# Fitting an antibody to a charged face of leucyl-tRNA synthetase

A protein surface crowded with charges is already well served by water, and a binder has to compensate for every polar group it buries. This site on bacterial leucyl-tRNA synthetase posed that problem, with acidic and basic side chains close together on a largely helical face.

The target sequence was: MNQEIREYIESQTIDFKEILLRLAQIIDENLPEAESKIWHRHPVWFLEGNPTVGFSIQKPGVRLMFWSGADFGEKALNVLGKKFKDASIFYQHVSEIDQEDLARWLEKSRSIQWDYKNIVKRKGELVRLR

The starting antibody Fv was: VH: QVQLQESGPGLVKPSETLSLTCTVSGFIPEKAFYHWVRQAPGKGLEWLGVIFNDGPTFYNTPFTSRLTISVDTSKNQFSLKLSSVTAADTAVYYCARIERDRGVHWGQGTLVTVSS VL: EIVLTQSPDFQSVTPKEKVTITCRASQSVGSSLHWYQQKPDQSPKLLIKHADELVSGIPSRFSGSGSGTDFTLTINSLEAEDAATYYCQQKHGNIRTFGQGTKLEIK

A model of the two together, with the target as the first chain:
Amino acid sequence: MNQEIREYIESQTIDFKEILLRLAQIIDENLPEAESKIWHRHPVWFLEGNPTVGFSIQKPGVRLMFWSGADFGEKALNVLGKKFKDASIFYQHVSEIDQEDLARWLEKSRSIQWDYKNIVKRKGELVRLR
Amino acid sequence: QVQLQESGPGLVKPSETLSLTCTVSGFIPEKAFYHWVRQAPGKGLEWLGVIFNDGPTFYNTPFTSRLTISVDTSKNQFSLKLSSVTAADTAVYYCARIERDRGVHWGQGTLVTVSS
Amino acid sequence: EIVLTQSPDFQSVTPKEKVTITCRASQSVGSSLHWYQQKPDQSPKLLIKHADELVSGIPSRFSGSGSGTDFTLTINSLEAEDAATYYCQQKHGNIRTFGQGTKLEIK
């Protein structure tokens, strides 16, 4: 696990720490080729420089977000971005994390990508990368 | 093209350990979920547990003290051990393999009878 | 522990008729509910995933609906080969449970 992300997780309250640690472990296992860092104050995983999956702590709980998740056809990713193609799920307890769902979503994130990396170069236009 | 086959003793004595192996053949991606399900004669399906590759296991609550699921990826096999069996453990035992986004594969099932 | 209760337990049905089977979860499972068909002496066969997604190769007469705690499997025009036992399965989190099953027979 990336050291910045481990430090981020270890700084959280015990309840959130469990959720974040489990998410990070599953993401690392399923996207070993991804680069990861703290980006905009939250852990984010990147495929070829393109932001792909990340998580944050919000009022409803831990938000897991896929930058291209709106096109996964996955109803459990039920918090949709209004302007972009992101989709999210919230967790309040570690027992809610379905490892089979998460593994499938991470696999889809390899083949379904919108080009967030170049959005500024394209003057705000989001284009399907693959 | 993935095929699963359960194997093991068809008869087990009470208080002993039921031990089954599921052999996976065909095209085998490395990462999958391995499930065991059983069905007592004339009864419904009962989910027993799952293992992710060689990672964590999750067991149905009644079985947490008696059940061990393991995987040997070098042999493309995963196993079930159920300790301290009684006649209530007589069932057809199925193995199943779930690939991330590629579907579900079931074995044909094997009957295990618990009898003295 | 999430308990799934199916209704009915058994139904004798006439070919070409519409059949509905219900599954009620003891707590919300969102859309994480699957439907299986099992014919005598066969392994279970997945019909519907995630409440309403028809699996590739399954006839379009099968459909699923519902979310939360209440789910329905529908067979719009029953065929003789649809005589089987049907199970709902929840997968909310990592623990799975099955409903008790619904047996359909042809009149």
């Amino acid at each position: 696990m990336n050291q910045e992300i481990r430090e981020y997780i270890e700084s959280q309250t015990i309840d959130f720490k469990e959720i974040l640690l489990r998410l990070a472990q599953i993401i690392d296992e399923n996207l070993p080729e991804a680069e990861s860092k703290i980006w905009h104050r939250h852990p984010v995983w990147f495929l070829e420089g393109n932001p792909t999956v990340g998580f944050s702590i919000q009022k409803p709980g831990v938000r897991l977000m896929f930058w291209s998740g709106a096109d996964f056809g996955e109803k459990a990713l039920n918090v949709l971005g209004k302007k972009f193609k992101d989709a999210s799920i919230f967790y309040q307890h570690v027992s809610e994390i379905d490892q089979e769902d998460l593994a499938r979503w991470l696999e889809k994130s390899r083949s379904i990508q919108w080009d967030y990396k170049n959005i500024v170069k394209r003057k705000g236009e989001l284009v399907r990368l693959r | 093209q993935v095929q699963l086959q359960e194997s093991g003793p068809g008869l087990v004595k009470p208080s002993e350990t039921l031990s089954l192996t599921c052999t996976v053949s065909g095209f085998i991606p490395e990462k999958a979920f391995y499930h065991w399900v059983r069905q007592a004669p004339g009864k419904g399906l009962e989910w027993l547990g799952v293992i992710f590759n060689d990672g964590p296991t999750f067991y149905n609550t009644p079985f947490t003290s008696r059940l061990t699921i393991s995987v040997d990826t070098s042999k493309n096999q995963f196993s079930l051990k159920l300790s301290s069996v009684t006649a209530a453990d007589t069932a057809v035992y199925y193995c199943a393999r779930i690939e991330r986004d590629r579907g579900v594969h079931w074995g044909q099932g094997t009957l295990v009878t618990v009898s003295s | 522990e999430i308990v799934l209760t199916q209704s009915p337990d058994f139904q004798s049905v006439t070919p070409k008729e519409k059949v509905t089977i219900t599954c009620r979860a003891s707590q919300s499972v969102g859309s994480s509910l699957h439907w299986y068909q099992q014919k005598p002496d066969q392994s279970p066969k997945l019909l519907i995933k995630h409440a309403d997604e028809l699996v590739s190769g399954i006839p379009s007469r099968f459909s699923g609906s519902g979310s939360g705690t209440d789910f329905t499997l529908t067979i719009n025009s029953l065929e003789a080969e649809d005589a089987a036992t049907y199970y709902c399965q929840q997968k909310h989190g990592n623990i799975r449970t099955f409903g008790q099953g619904t047996k359909l027979e042809i009149k």

Residues are numbered sequentially along each chain, not by an antibody convention. All the structures and binding effects described here were computed, and none was measured.

## The central helix and the light-chain edge

The first step changed heavy-chain phenylalanine 33 to alanine. In CDR-H1, the ring had rested against Gln99, Glu100 and Ala103 on a target helix. My read on this mutation was a probable large loss in affinity against the starting design. The complex could no longer be modelled reliably, so there were no new contacts to inspect. Presumably a methyl group could not cover the surface that the ring had.

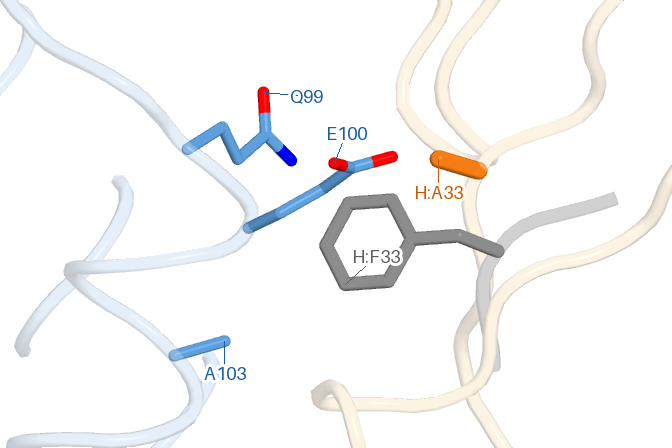
Heavy-chain phenylalanine 33 to alanine, with the old side chain in gray, the new one in orange, and target Gln99, Glu100 and Ala103 in blue. In every panel, a dashed line is a polar contact in that particular model; the text follows the consensus of the predictions, so the two can differ.

The next step, also from the starting design, changed light-chain aspartate 52 to glutamine. This CDR-L2 aspartate had formed a salt bridge with target Lys75. On evaluation, the variant was predicted to bind far more weakly. No dependable placement emerged, and the likely cost was the charge, which an amide cannot supply.

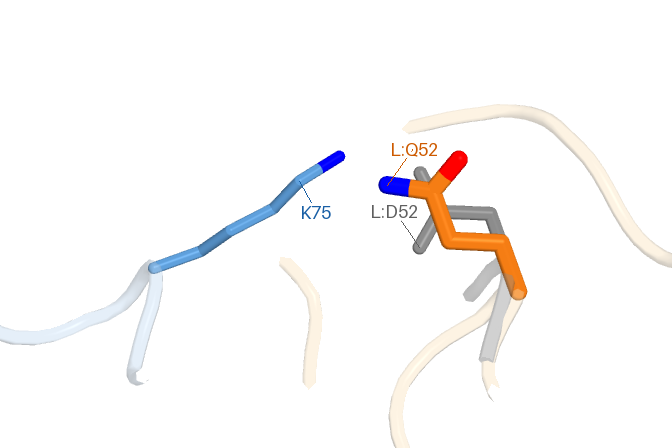
Light-chain aspartate 52 to glutamine, beside target Lys75.

Light-chain glycine 30 to arginine altered a CDR-L1 position that had made no consistent contact with the target. Following this mutation, predicted binding was greatly enhanced, and the variant became the best design so far. Arg30 formed a salt bridge with target Glu96 and a hydrogen bond to the backbone of target Phe90. Its length and charge probably let it engage groups beyond glycine's reach.

The surroundings shifted too. Light-chain His92 settled against target Glu96 and light-chain Lys91 paired with target Glu100, while light-chain Ser31 left target Lys75 and heavy-chain Asp54 came near the like charge of target Glu29.

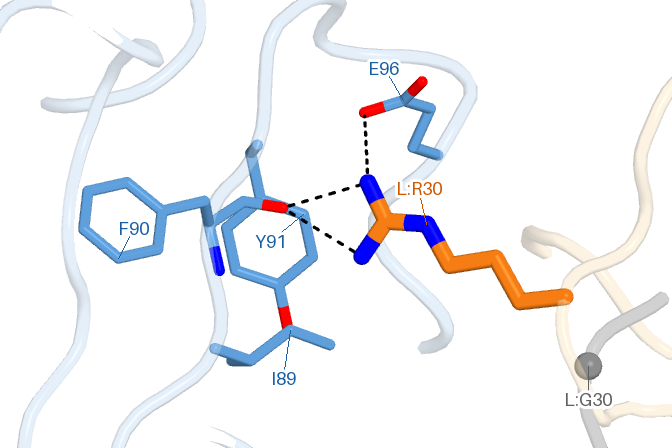
Light-chain glycine 30 to arginine, with target Ile89, Phe90, Tyr91 and Glu96.

## Around target Gln99 and Glu100

With light-chain Arg30 carried forward, the next mutation was heavy-chain phenylalanine 52 to leucine. In this design the CDR-H2 ring had only grazed target Glu29, Asn30, Gln99 and Ala103. I read the prediction as no real difference in affinity, and phenylalanine stayed. Leucine lay against target Gln99, and heavy-chain Asp54 was no longer close to target Glu29. A smaller hydrophobic group apparently sufficed for so light a contact.

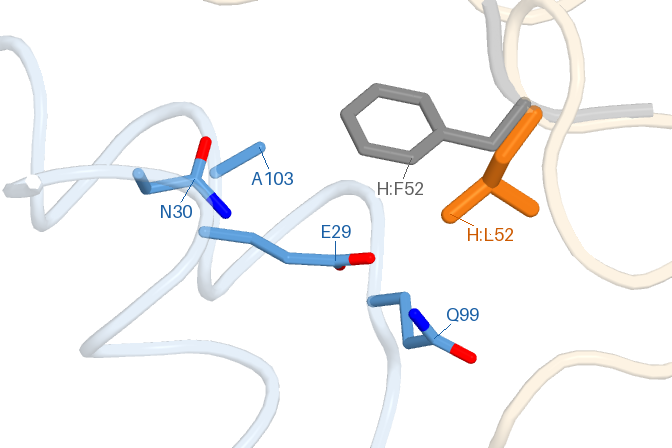
Heavy-chain phenylalanine 52 to leucine, among target Glu29, Asn30, Gln99 and Ala103.

Heavy-chain phenylalanine 33 to arginine replaced the ring lying across target Gln99, Glu100 and Ala103. This binder was expected to bind much more weakly than the best design so far, and its position on the target was uncertain. Although arginine could in principle pair with target Glu100, a flexible, charged side chain seemed a poor substitute for a nonpolar face.

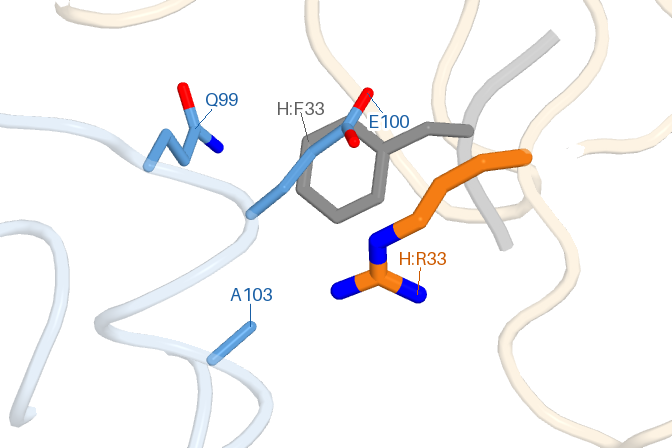
Heavy-chain phenylalanine 33 to arginine, with target Gln99, Glu100 and Ala103.

Light-chain arginine 96 to tyrosine changed a CDR-L3 residue that had made salt bridges with both Asp98 and Glu100 of the target. After this mutation, computed binding was sharply reduced, with no trustworthy model of the complex. Tyrosine can donate a hydrogen bond, but it probably could not compensate two carboxylates as the guanidinium group had.

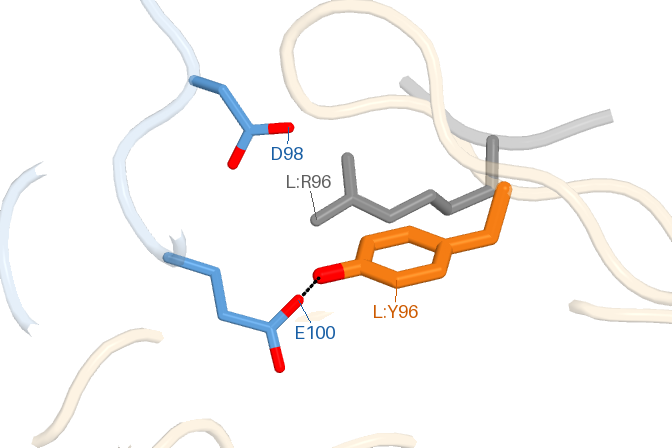
Light-chain arginine 96 to tyrosine, with target Asp98 and Glu100.

## The heavy-chain loops along the helices

Heavy-chain aspartate 101 to glutamate lengthened a CDR-H3 side chain that had just brushed target Arg104 and Glu107. My reading was that predicted affinity hardly moved, and the mutation was not kept. Glutamate skimmed the same residues plus target Lys108, and the close approach of heavy-chain Asp54 to target Glu29 disappeared. The extra methylene yielded no salt bridge, which may be why it mattered so little.

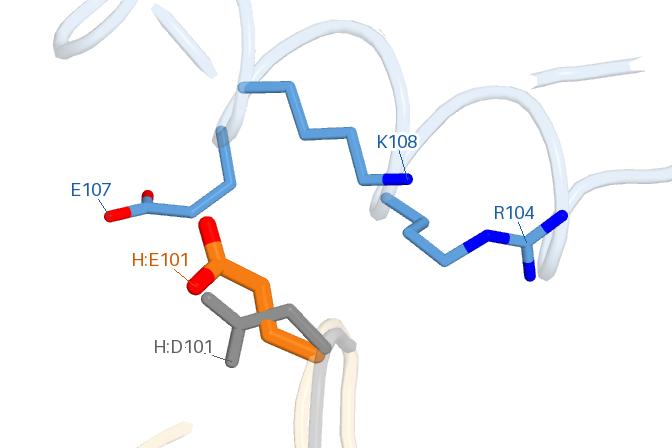
Heavy-chain aspartate 101 to glutamate, near target Arg104, Glu107 and Lys108.

Heavy-chain phenylalanine 33 to histidine put a different ring in place of the one covering target Gln99, Glu100 and Ala103. The variant was predicted to bind far more weakly than the best design so far. Histidine retained only the packing against Glu100. Heavy-chain His35 lost its hydrogen bond to that glutamate, light-chain Arg96 lost its bridge to target Asp98, and light-chain His92 left target Glu96, although light-chain Lys91 gained packing against target Asp98. Taken with alanine and arginine, this suggested that a broad, nonpolar ring both covered the helix and held neighbouring polar contacts in register.

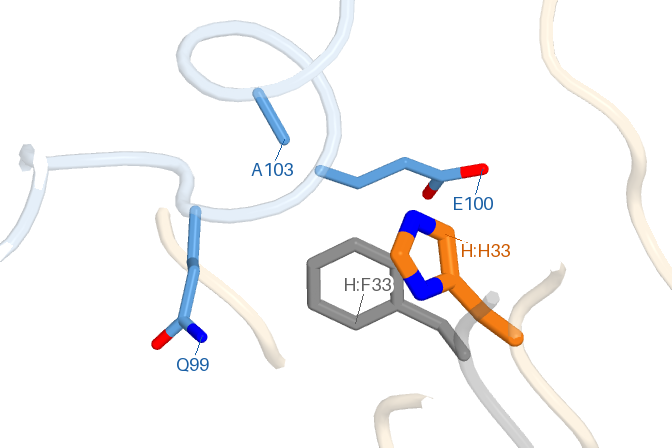
Heavy-chain phenylalanine 33 to histidine, with target Gln99, Glu100 and Ala103.

Heavy-chain lysine 31 to asparagine changed a CDR-H1 residue that had hydrogen-bonded to the backbone of target Glu29. Following the mutation, modelled binding was essentially unaltered, and lysine stayed. Asparagine found no lasting partner, while light-chain Ser31 returned to target Lys75. The lysine's hydrogen bond was perhaps worth little more than one to water.

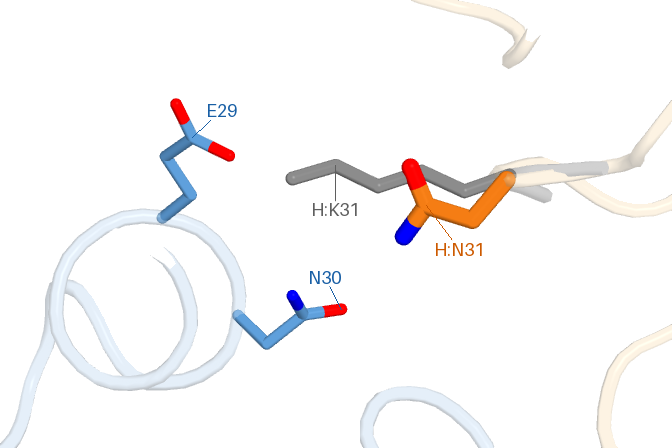
Heavy-chain lysine 31 to asparagine, near target Glu29 and Asn30.

## The light chain at target Lys75 and Glu96

Light-chain aspartate 52 to glutamine came up again, now alongside light-chain Arg30, where the aspartate had still been paired with target Lys75. I read the prediction as a loss in affinity, plain but smaller than before. This time glutamine could be seen lying against Lys75 and hydrogen-bonding to it. The partner was retained, so a neutral contact appeared to be worth less here than a charged pair.

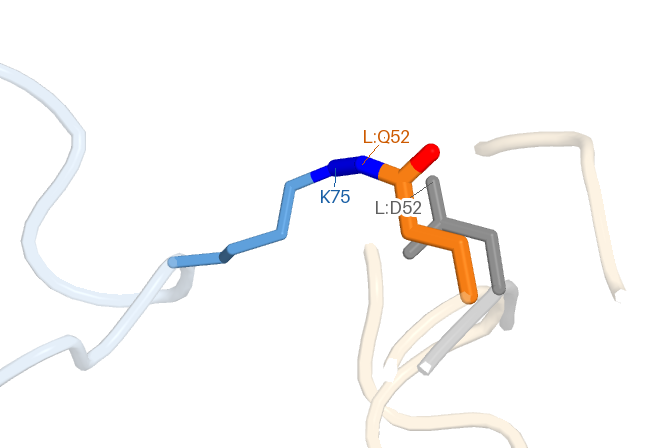
Light-chain aspartate 52 to glutamine, shown with target Lys75.

Light-chain arginine 30 to valine replaced the side chain that had reached target Glu96 and the backbone of target Phe90. This binder was computed to bind much more weakly than the best design so far, and it could not be placed with any certainty. Valine, like glycine, lacks reach, charge and side-chain donors, so the benefit of arginine probably lay in those properties and not simply in replacing a flexible glycine.

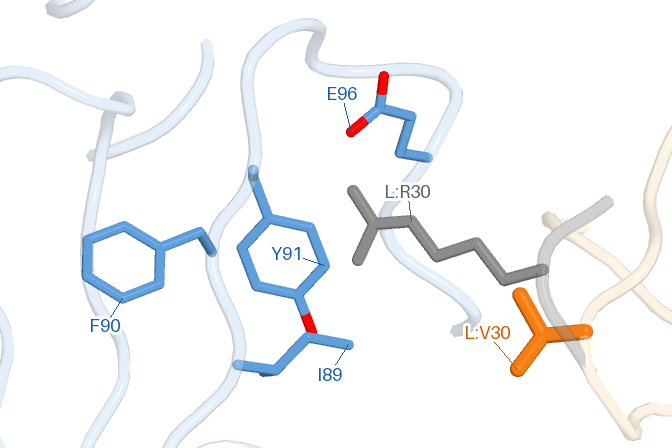
Light-chain arginine 30 to valine, with target Ile89, Phe90, Tyr91 and Glu96.

## CDR-H3 and CDR-H2

Heavy-chain arginine 102 to glutamate reversed the charge of a CDR-H3 residue that had lacked a regular partner on the target. Following this mutation, predicted binding was strongly enhanced, making this the best design so far. Glu102 lay against target Arg104 and formed a salt bridge with it, despite sitting near the negative charge of target Asp101. Light-chain Ser31 regained contact with target Lys75, and light-chain Lys91 gave up its bridge to target Glu100. The new pair probably outweighed the nearby repulsion, and removing a positive charge from the vicinity of target Arg104 may also have helped.

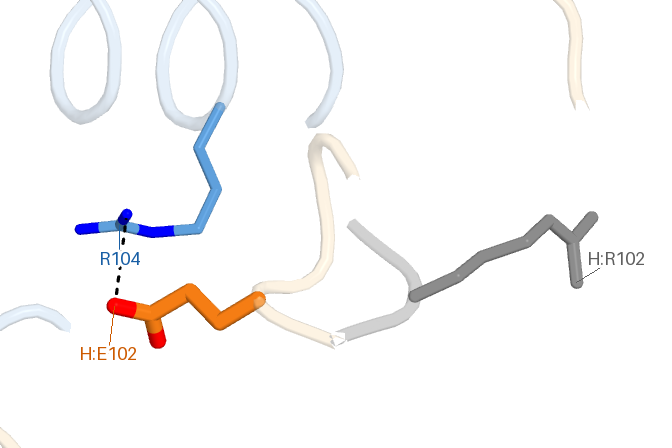
Heavy-chain arginine 102 to glutamate beside target Arg104, with the previous binder superimposed on the new pose.

With heavy-chain Glu102 retained, the next step changed heavy-chain proline 56 to serine. This CDR-H2 proline had made only glancing contact with target Gln99. My read was a probable gain in predicted affinity, and the variant became the best design so far. Serine touched Gln99 just as lightly, so its own contacts did not explain the result. Elsewhere, heavy-chain Phe52 gained packing against target Glu100, and heavy-chain Arg100 was no longer near the like charge of target Arg110. Releasing proline's backbone constraint may have let the heavy chain settle differently.

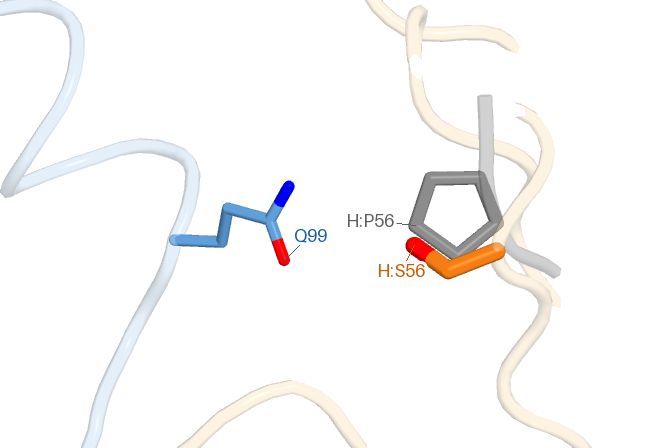
Heavy-chain proline 56 to serine, near target Gln99.

On that serine-bearing design came heavy-chain aspartate 54 to glutamate. The aspartate had rested against target Glu29, with a backbone hydrogen bond to it despite their matching charges. The variant was expected to bind about as strongly as the best design so far and was not kept. Glutamate still lay against Glu29 but exchanged the backbone bond for a hydrogen bond to target Gln99. Heavy-chain Arg100 again approached target Arg110, and light-chain Glu53 lost its packing against target Lys75. These changes seemed to cancel, with the two acids still adjacent.

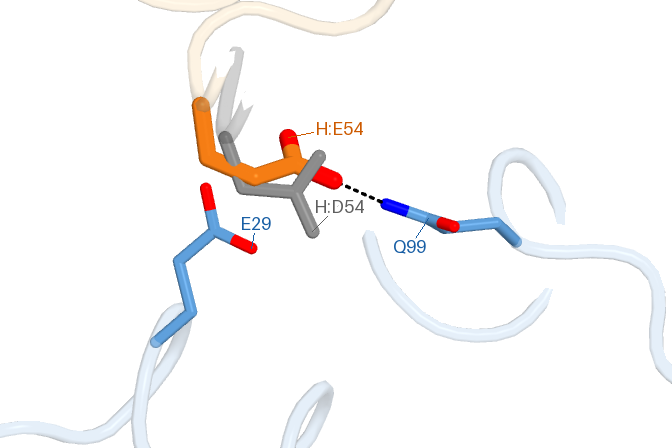
Heavy-chain aspartate 54 to glutamate, with target Glu29 and Gln99.

Heavy-chain asparagine 53 to serine shortened a neighbour that had scarcely reached target Glu29. After this mutation, predicted binding was effectively unchanged, and asparagine stayed. Serine did form a hydrogen bond to Glu29, but that bond may only have repaid the cost of displacing water.

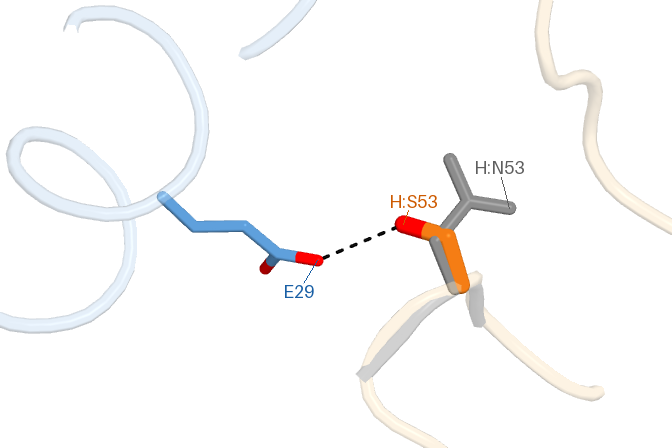
Heavy-chain asparagine 53 to serine, beside target Glu29.

## The whole interface

The best design overall combined light-chain glycine 30 to arginine, heavy-chain arginine 102 to glutamate and heavy-chain proline 56 to serine. It was predicted to bind far more strongly than the starting design, through a confidently modelled interface.

Its sequence was: VH: QVQLQESGPGLVKPSETLSLTCTVSGFIPEKAFYHWVRQAPGKGLEWLGVIFNDGSTFYNTPFTSRLTISVDTSKNQFSLKLSSVTAADTAVYYCARIERDEGVHWGQGTLVTVSS VL: EIVLTQSPDFQSVTPKEKVTITCRASQSVRSSLHWYQQKPDQSPKLLIKHADELVSGIPSRFSGSGSGTDFTLTINSLEAEDAATYYCQQKHGNIRTFGQGTKLEIK

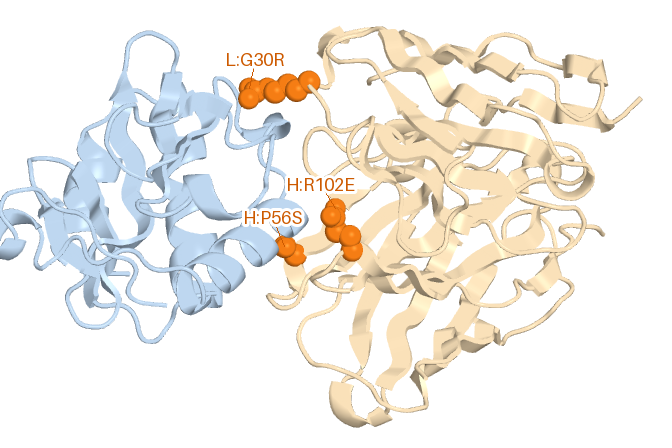
The final complex, with the target in pale blue, the binder in pale orange and the side chains that differ from the start as orange spheres.

The predictions favored a nonpolar ring on the central helix, surrounded by well-matched charges. Heavy-chain position 33 preferred phenylalanine, over target Glu100 and Ala103. The light chain was best served by long, positive side chains at position 30, for target Glu96 and the Phe90 backbone, and at position 96, for target Asp98 and Glu100. Acids were favored at light-chain position 52, opposite target Lys75, and heavy-chain position 102, opposite target Arg104. Serine was preferred to proline at heavy-chain position 56, perhaps indirectly. Heavy-chain His35 and light-chain Lys91 and Asn94 also made polar contacts, but their importance went untested.

The substitutions tried at heavy-chain positions 31, 52, 53, 54 and 101 made little predicted difference, even when they added a hydrogen bond. What the predictions argued against was making the central ring smaller or more polar, or putting neutral side chains in place of the charges at light-chain positions 30, 52 and 96.